# Designing an antibody against afadin

A phenylalanine on a β-strand marks this site on the Ras-associating domain of mouse afadin, offering an aromatic surface among charged side chains. All structures and binding effects here are computed predictions rather than measurements.

Target sequence: FHGVMRFYFQDKAAGNFATKCIRVSSTATTQDVIETLAEKFRPDMRMLSSPKYSLYEVHVSGERRLDIDEKPLVVQLNWNKDDREGRFVLKNEND

Starting antibody Fv: VH: QITLKESGPTLVKPTQTLTLTCTFSGFPQLTEYQRISWIRQPPGKALEWLASIDHDDKKLYNPSLKSRLTVTKDTSKNQVVLTMTNMDPVDTATYYCARQDFGTFDYWGQGTLVTVSS VL: DIQMTQSPSSLSTSVGDRVTITCRASQDVDEPLAWYQQKPGKAPKLLIYDADRLRSGVASRFSGSGSGTDFTFTISSLQPEDVATYFCQQNSRRPFTFGQGTKLEIK

This is the structural model for those sequences.
């Protein structure tokens, strides 16, 4: 099955938070999602010796990096349904 | 409990420099997604964002006011300080500090009214 | 700068009525759009972020929708405690800008 997921990226140069919604398969891995998001957020950076991206889930209580083989849609479905503050954040690990 | 509180003078003469302090508590430190921001509201008018400072001391300023604004942070005191030079009667407003989280202002101080008058 | 234009500027309606307030951006702001409630003499209170996400602890009668330039804030059934001024705010581009507000009253 598929779901729509919302992802955040901080544009540190502009000081903004960008968001993108993408349709994600329940079998799509973190790596699959990162590749899609890198194209949508920073398509010009994809072709260089690119920054290394990681995907995080961010909650009021803290954050966790998703392992490359996790399935982000399944992770989202397992969130506490009272959690209105949970977010997925794409981070450039090169800073 | 997350709180923010503005302090500083309530009356300033034209041309003087305004200095306001925001003291905050209830969160251990800013995350990389968070800033402390200053926003003002003239009586009966829209809110206007002034400046923000993040966990790494990166400063953001409203371009229309950038030459007049300075924001600094003292993490050891949980304080953020706004300085605004060359005050004019049109700058009369309630000044708020707020926590900015992912770009939205989720906790606000009560505000302090600053009147600029001779 | 992105101007945020709210409509209507004021609205008077009855308890239990559905309330709709619109916010139009002068440029595409995508989804980073928030809604705030402000009562006289008080600081704004964040209700909705990212156009349609309800902040924790906010009553479910409040909702938002839209993307790009046209955004809608809805109160499904007006309660007496909802008398306030409501503002939109974009956080897509600096300077972060606010609508001038919609004053909501009960008949």
């Amino acid at each position: 099955f598929h779901g729509v997921m919302r992802f955040y990226f901080q544009d540190k140069a502009a000081g903004n938070f960008a968001t993108k919604c993408i349709r994600v398969s329940s079998t799509a891995t973190t790596q699959d999602v990162i590749e899609t998001l890198a194209e949508k957020f920073r398509p010009d950076m994809r072709m260089l010796s690119s920054p290394k991206y990681s995907l995080y889930e961010v909650h009021v209580s803290g954050e966790r990096r998703l392992d490359i083989d996790e399935k982000p849609l399944v992770v989202q479905l397992n969130w506490n349904k009272d959690d209105r503050e949970g977010r997925f954040v794409l981070k450039n690990e090169n800073d | 409990q997350i709180t923010l509180k503005e302090s500083g003078p309530t009356l300033v003469k034209p041309t003087q420099t305004l200095t306001l302090t925001c003291t905050f508590s209830g969160f251990p430190q800013l995350t990389e997604y968070q800033r402390i921001s200053w926003i003002r509201q003239p009586p009966g008018k829209a809110l206007e964002w002034l400046a923000s400072i993040d966990h790494d001391d990166k400063k953001l300023y409203n371009p229309s006011l950038k030459s007049r604004l300075t924001v600094t942070k003292d993490t050891s005191k949980n304080q953020v300080v706004l300085t605004m030079t060359n005050m004019d009667p049109v700058d009369t407003a309630t000044y708020y500090c707020a926590r900015q989280d992912f770009g939205t202002f989720d906790y606000w101080g009560q505000g302090t009214l600053v009147t600029v008058s001779s | 700068d992105i101007q945020m234009t709210q409509s209507p500027s004021s609205l008077s309606t009855s308890v239990g009525d559905r309330v709709t307030i619109t916010c139009r951006a002068s440029q595409d702001v995508d989804e980073p759009l928030a809604w705030y409630q402000q009562k006289p003499g008080k600081a704004p209170k964040l209700l909705i972020y990212d156009a349609d996400r309800l902040r924790s602890g906010v009553a479910s009668r409040f909702s938002g929708s839209g993307s790009g330039t046209d955004f809608t804030f809805t109160i499904s059934s007006l309660q007496p405690e909802d008398v306030a001024t409501y503002f939109c705010q974009q956080n897509s581009r600096r300077p972060f800008t606010f609508g001038q507000g919609t004053k909501l009253e009960i008949k």

Antibody residues are labelled heavy or light, and unlabelled residues are afadin's. Numbering is sequential along each chain. Each variant is made from, and compared with, the best design so far, called the reference.

## The light-chain loops

Problem: Good or bad for binding: light proline 32 to glutamine?

Solution: Neither, by prediction. In CDR-L1, proline only grazes Phe17 and Thr19, whereas glutamine lies against both and hydrogen-bonds to Thr19 and the Phe17 backbone. Losing the salt bridge from light Glu31 to Arg6 may offset this.

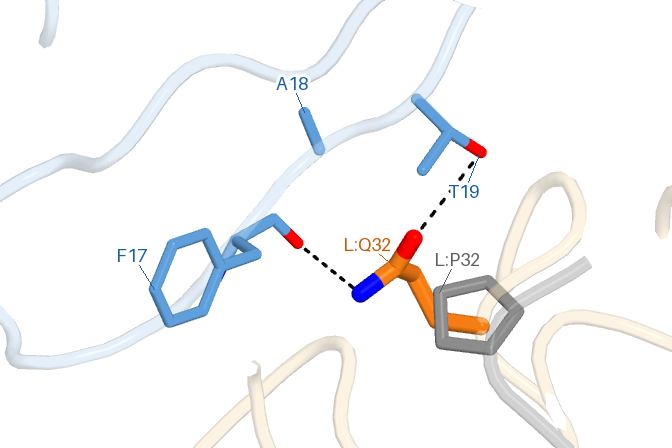
Light proline 32 (gray, old) to glutamine (orange, new), beside afadin's Phe17 and Thr19 (blue). Dashes in these pictures mark polar contacts in a single prediction; only those that persist from model to model count as bonds in the text.

Problem: Before I order light aspartate 52 to tyrosine, arginine 93 to glutamate and arginine 94 to tyrosine, do they hurt binding?

Solution: No, they are predicted to be essentially neutral. Light Tyr52 replaces a salt bridge to Arg6 with packing and a hydrogen bond. Light position 94 loses its bond to the Ala14 backbone, while 93 stays peripheral.

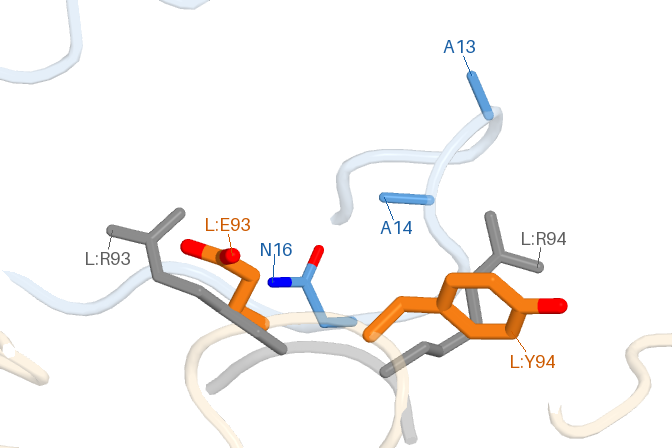
Light arginine 93 to glutamate and arginine 94 to tyrosine, near Ala14 and Asn16.

Problem: Does light aspartate 30 to threonine reduce affinity?

Solution: No, predicted affinity seems steady. A salt bridge to Lys20 gives way to contact with Ala18 and a hydrogen bond to the Phe17 backbone, apparently an even trade.

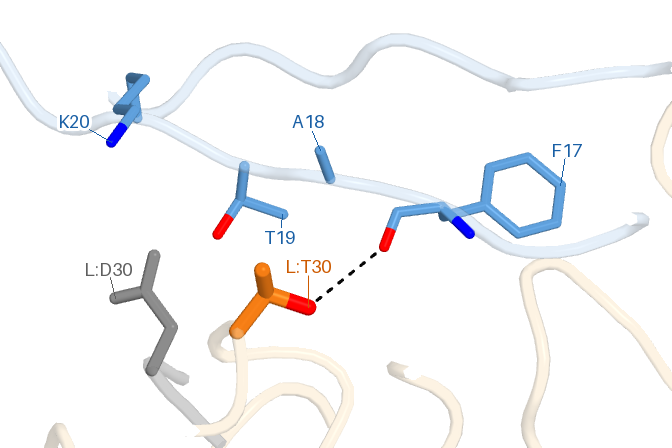
Light aspartate 30 to threonine, with Phe17, Ala18 and Lys20.

Problem: Could you say whether the antibody attaches better after light arginine 93 to glutamine?

Solution: No, it is modelled to attach about as before. Either side chain at this CDR-L3 position merely brushes Asn16.

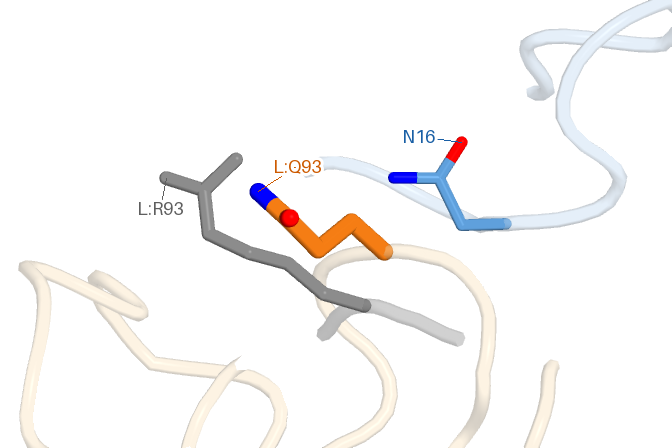
Light arginine 93 to glutamine, beside Asn16.

Problem: Is the light phenylalanine 96 to threonine variant stronger than the reference?

Solution: No, it is predicted to be equivalent. The ring only skims Gly15 and Asn16, so probably little is lost when threonine falls short of them. The starting design remains the reference.

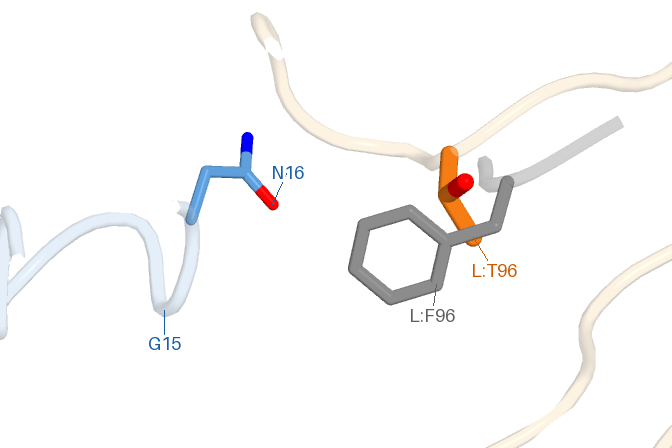
Light phenylalanine 96 to threonine, near Gly15 and Asn16.

## The heavy-chain loops and the Arg6 patch

Problem: Good or bad: heavy glutamate 32 to leucine and arginine 35 to threonine, with light aspartate 30 to glutamine?

Solution: Bad for predicted binding. CDR-H1 loses its salt bridge to Lys91 and its hydrogen bond to the Gly15 backbone, and the light chain loses its bridge to Lys20. Any of these could contribute.

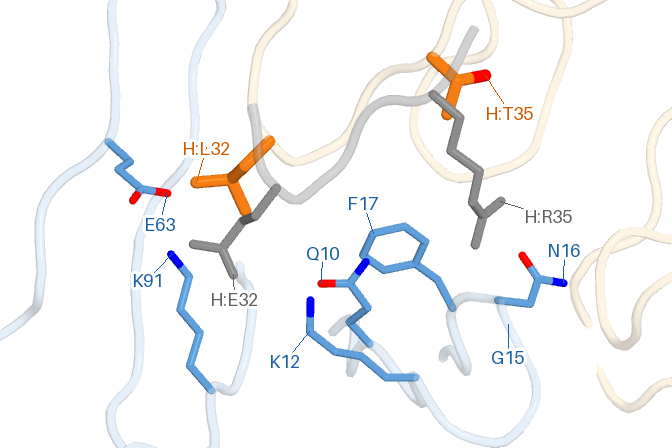
Heavy glutamate 32 to leucine and arginine 35 to threonine, with Gly15 and Lys91.

Problem: Before I order light aspartate 52 to tyrosine, arginine 53 to threonine and arginine 94 to leucine, do they hurt binding?

Solution: No, they are actually predicted to help, and all three enter the reference. Light Arg53 in CDR-L2 makes several hydrogen bonds but sits near the positive Arg6 and Arg87, so a small, neutral threonine plausibly relieves repulsion. Light Tyr52 hydrogen-bonds to Arg6 in place of a salt bridge, and light Leu94 gives up the Ala14 bond. No mutation can be credited alone.

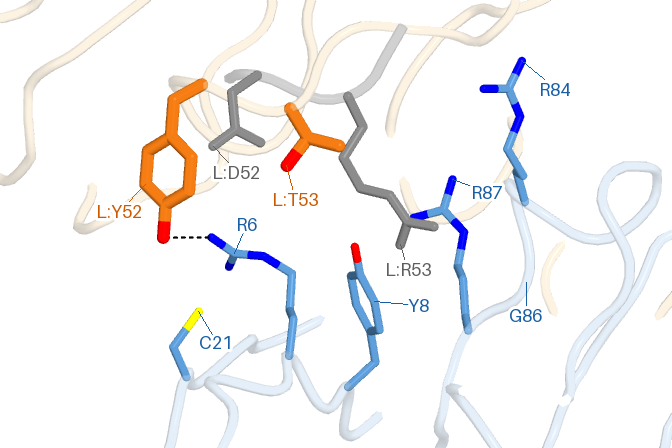
Light aspartate 52 to tyrosine and arginine 53 to threonine, with Arg6, Tyr8 and Arg87.

Problem: Does heavy glutamine 100 to glutamate reduce affinity?

Solution: No, predicted affinity seems to increase, and the mutation is kept. Neither CDR-H3 residue holds onto afadin, so contacts do not explain the gain. Longer-range attraction to afadin's arginines is one possibility.

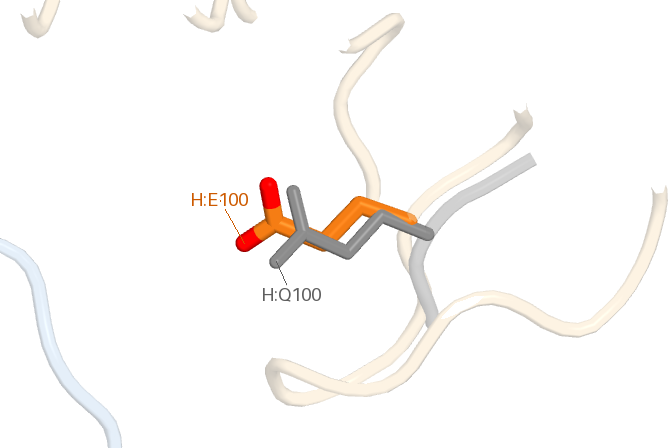
Heavy glutamine 100 to glutamate, with no afadin residue close enough to draw.

Problem: Does the antibody attach better after heavy tyrosine 33 to phenylalanine and lysine 58 to glutamine, with light aspartate 30 to serine and aspartate 50 to glutamate?

Solution: No, it is predicted to attach far less well. Heavy Phe33 keeps the ring's packing but lacks the hydroxyl that bonds to Glu63 and Lys91. Light Ser30 loses Lys20 and light Glu50 loses a hydrogen bond to Tyr8, while heavy Gln58 retains the Lys12 backbone bond. The missing polar contacts may share the blame.

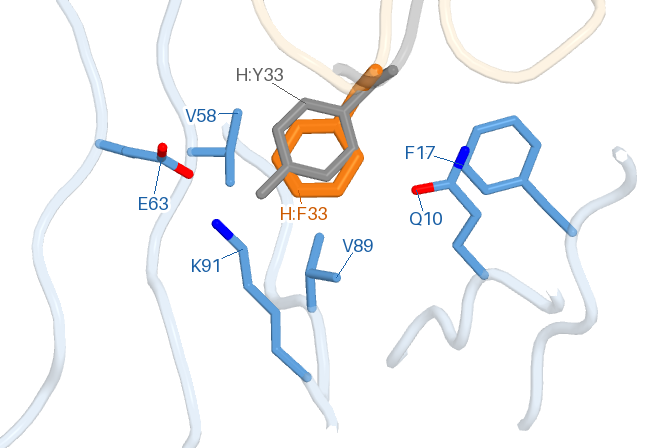
Heavy tyrosine 33 to phenylalanine, among Phe17, Glu63 and Lys91.

Problem: Is the heavy lysine 58 to aspartate variant stronger than the reference?

Solution: No, it is predicted to be weaker. This CDR-H2 lysine donates a hydrogen bond to the Lys12 backbone, which aspartate cannot do. Light-chain bonds to Arg6 also disappear, so the cause may not be purely local.

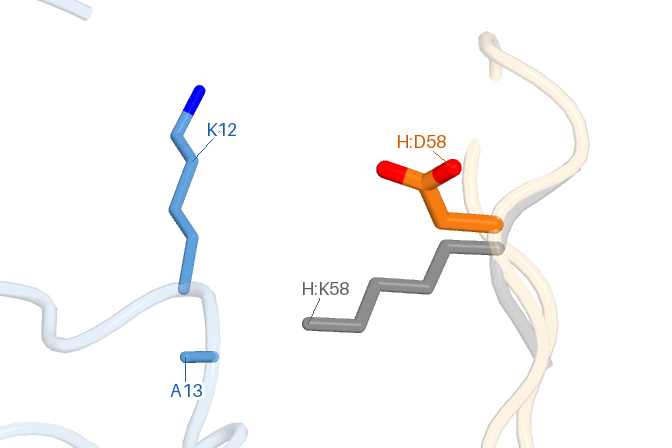
Heavy lysine 58 to aspartate, near Lys12 and Ala13.

Problem: Good or bad: heavy arginine 35 to leucine, with light aspartate 30 to isoleucine and tyrosine 49 to isoleucine?

Solution: Very bad, by prediction. Nonpolar side chains cannot replace heavy Arg35's bond to the Gly15 backbone or light Asp30's bridge to Lys20, which may explain the drop. Light framework position 49 makes only glancing contact either way.

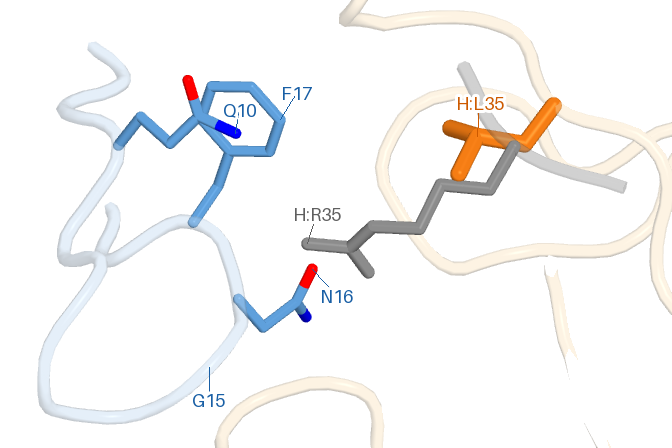
Heavy arginine 35 to leucine, near Gly15 and Phe17.

Problem: Before I order light tyrosine 52 to aspartate, threonine 53 to arginine and leucine 94 to tyrosine, do they hurt binding?

Solution: Yes, predicted binding suffers greatly. Light Asp52 regains its salt bridge, but light Arg53 again puts positive charge beside Arg6, consistent with repulsion. Light Tyr94 still rests on Gly15, though its bulk could play a part in the loss of heavy Arg35's bond there.

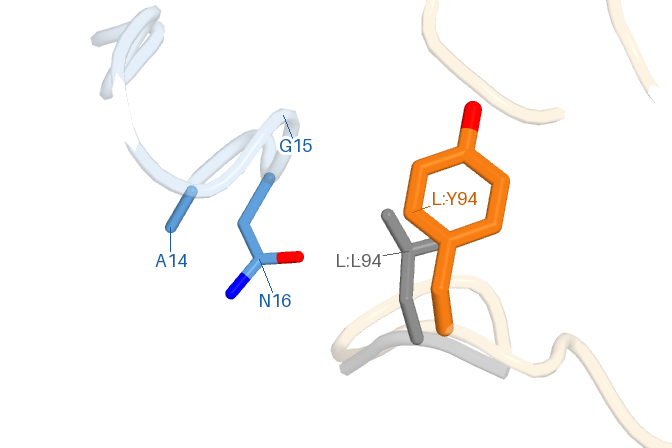
Light leucine 94 to tyrosine, beside Ala14, Gly15 and Asn16.

## The light-chain rim

Problem: Does light valine 29 to isoleucine reduce affinity?

Solution: No, computed affinity seems steady. Neither of these similar CDR-L1 side chains makes lasting contact with afadin.

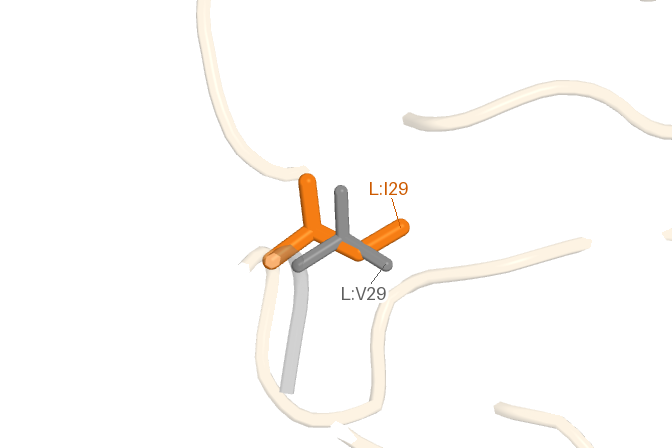
Light valine 29 to isoleucine, with no afadin residue close enough to draw.

Problem: Could you say whether light arginine 93 to tyrosine improves attachment?

Solution: No, modelled attachment is about as before. Tyrosine, like arginine, hardly reaches Asn16, suggesting a tolerant position.

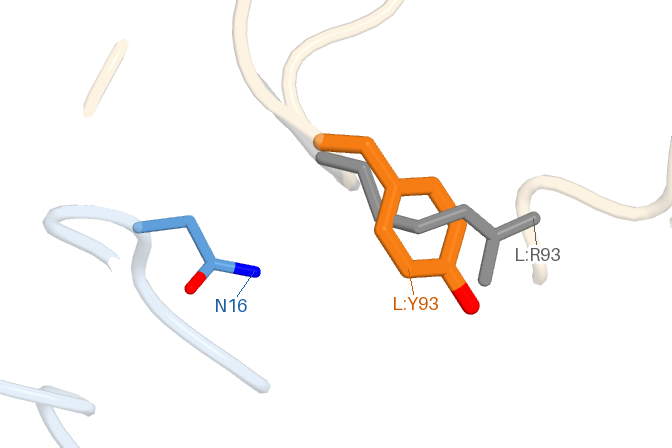
Light arginine 93 to tyrosine, beside Asn16.

## Around Lys91 and the Phe17 strand

Problem: Is the heavy glutamate 32 to arginine variant stronger than the reference?

Solution: No, it is predicted to be weaker. Glutamate pairs with Lys91 despite the nearby Glu63, whereas arginine pairs with Glu63 and brings positive charge against Lys91. Heavy Tyr33 also loses its hold on Lys91, suggesting that this lysine is the more valuable partner.

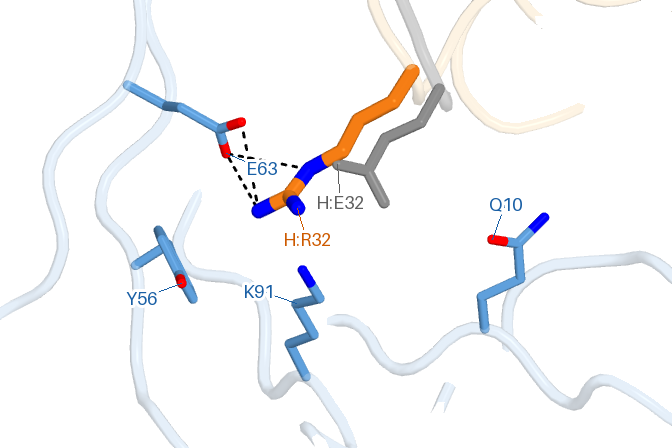
Heavy glutamate 32 to arginine, with Glu63 and Lys91.

Problem: Good or bad: heavy glutamate 32 to glutamine and arginine 35 to valine, with light leucine 94 to methionine?

Solution: Very bad for modelled binding. The Lys91 salt bridge and Gly15 hydrogen bond again vanish together. Light Met94 stays against Gly15 and adds a bond from its backbone to Asn16, apparently too little to compensate.

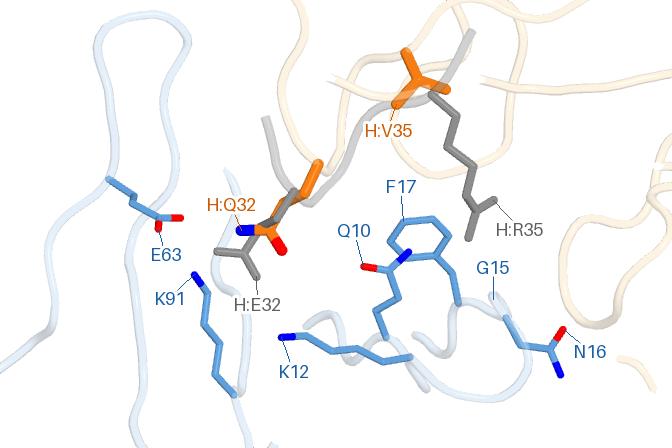
Heavy glutamate 32 to glutamine and arginine 35 to valine, with Gly15 and Lys91.

Problem: Before I order heavy lysine 58 to leucine, with light glutamate 31 to isoleucine and arginine 55 to tyrosine, do they hurt binding?

Solution: Yes, binding is expected to suffer badly. Light Ile31 lies against Arg6 and Thr19 but forfeits the Arg6 salt bridge, and heavy Leu58 loses the Lys12 bond. Light position 55 stays marginal, while neighbouring light Ser56 lets go of Glu85. These effects cannot be separated.

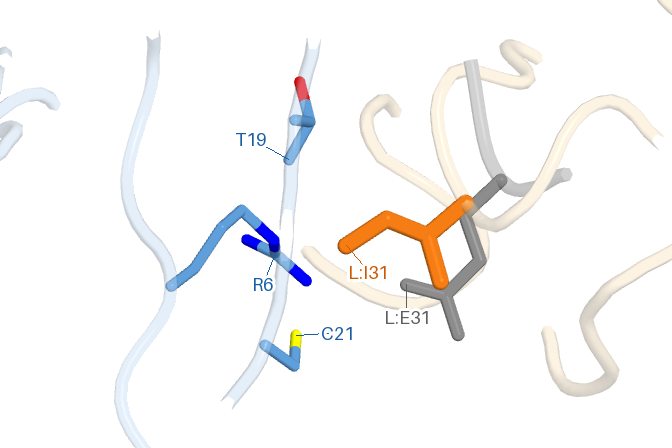
Light glutamate 31 to isoleucine, with Arg6 and Thr19.

Problem: Does the antibody attach better after heavy aspartate 56 to glutamate, with light proline 32 to glutamine, asparagine 91 to tyrosine and serine 92 to lysine?

Solution: Yes, slightly better by prediction, and all four are kept. Light Gln32 adds a hydrogen bond to the Phe17 backbone, although this mutation alone is neutral in the starting design. The main-chain bond to Asn16 shifts from light position 92 to 91, and heavy Phe102 and light Leu94 gain main-chain bonds to Asn16 and Ala14, respectively. Heavy position 56 stays out of contact. A closer backbone fit may explain the small gain.

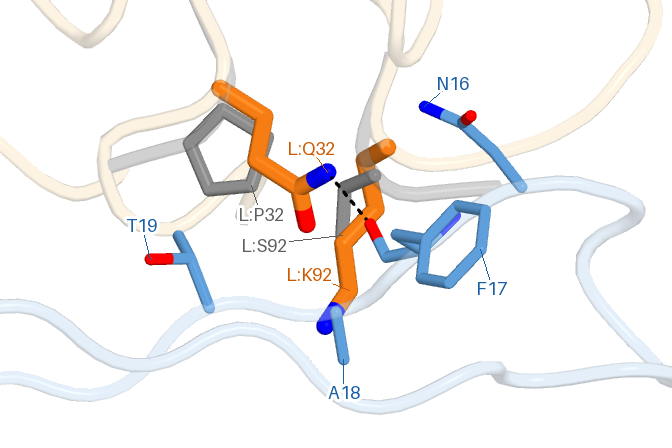
Light proline 32 to glutamine and serine 92 to lysine, with Asn16, Phe17 and Thr19.

Problem: Do heavy tyrosine 33 to glutamine and aspartate 101 to tyrosine, with light tyrosine 52 to glutamate and arginine 93 to valine, reduce affinity?

Solution: Yes, predicted affinity seems to fall sharply. Of the tyrosine's many partners, heavy Gln33 keeps only Phe17. Heavy Tyr101 touches Arg87 without the former salt bridge, light Glu52 loses Arg6, and light Val93 loosens from Ala14. The lost ring at heavy position 33 is probably one cause among several.

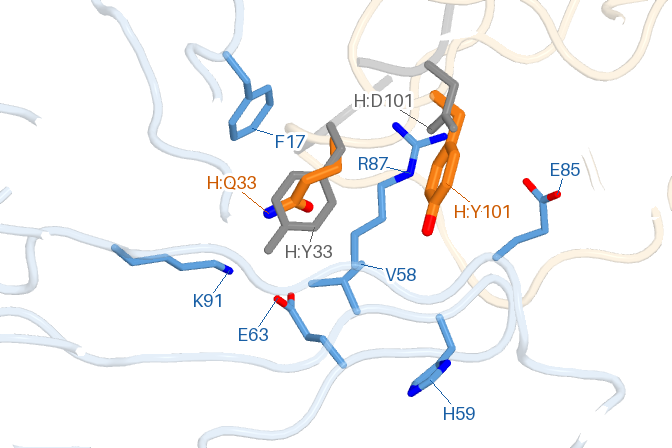
Heavy tyrosine 33 to glutamine and aspartate 101 to tyrosine, with Phe17, Arg87 and Lys91.

## The whole interface

The best design carries heavy Glu56 and Glu100, with light Gln32, Tyr52, Thr53, Tyr91, Lys92 and Leu94. It is predicted to bind far better than the start, with a confidently modelled interface.

Final sequence: VH: QITLKESGPTLVKPTQTLTLTCTFSGFPQLTEYQRISWIRQPPGKALEWLASIDHEDKKLYNPSLKSRLTVTKDTSKNQVVLTMTNMDPVDTATYYCAREDFGTFDYWGQGTLVTVSS VL: DIQMTQSPSSLSTSVGDRVTITCRASQDVDEQLAWYQQKPGKAPKLLIYDAYTLRSGVASRFSGSGSGTDFTFTISSLQPEDVATYFCQQYKRLPFTFGQGTKLEIK

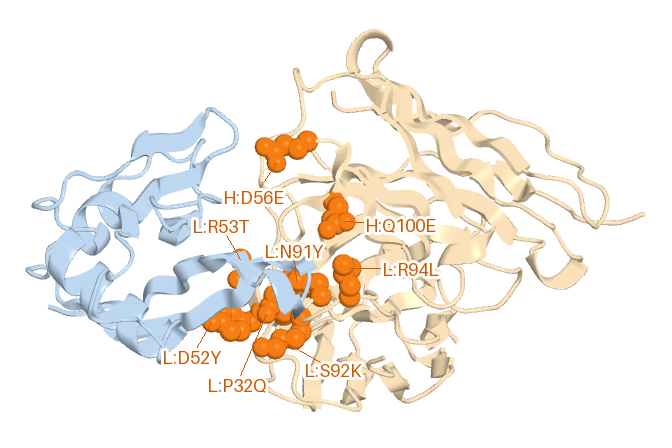
The final complex, with afadin pale blue, the antibody pale orange and mutated side chains as orange spheres.

The predictions favor an aromatic centre, with heavy Tyr33 and Phe102 covering Phe17 and Val89, and the tyrosine hydroxyl reaching Glu63 and Lys91. Around it, they favor acids facing afadin's basic residues: heavy Glu32 at Lys91, heavy Asp101 at Arg87, and light Glu31 and Asp50 at Arg6. Heavy Glu100 helps without direct contact.

They also favor hydrogen bonds along Ala14 to Phe17, supplied by heavy Arg35, light Gln32 and both CDR3 backbones. Light position 93 tolerates varied side chains. The changes they disfavor are charge reversals at heavy positions 32 and 58 and, judging from combined mutations, arginine at light position 53 or the replacement of heavy Tyr33 or Arg35.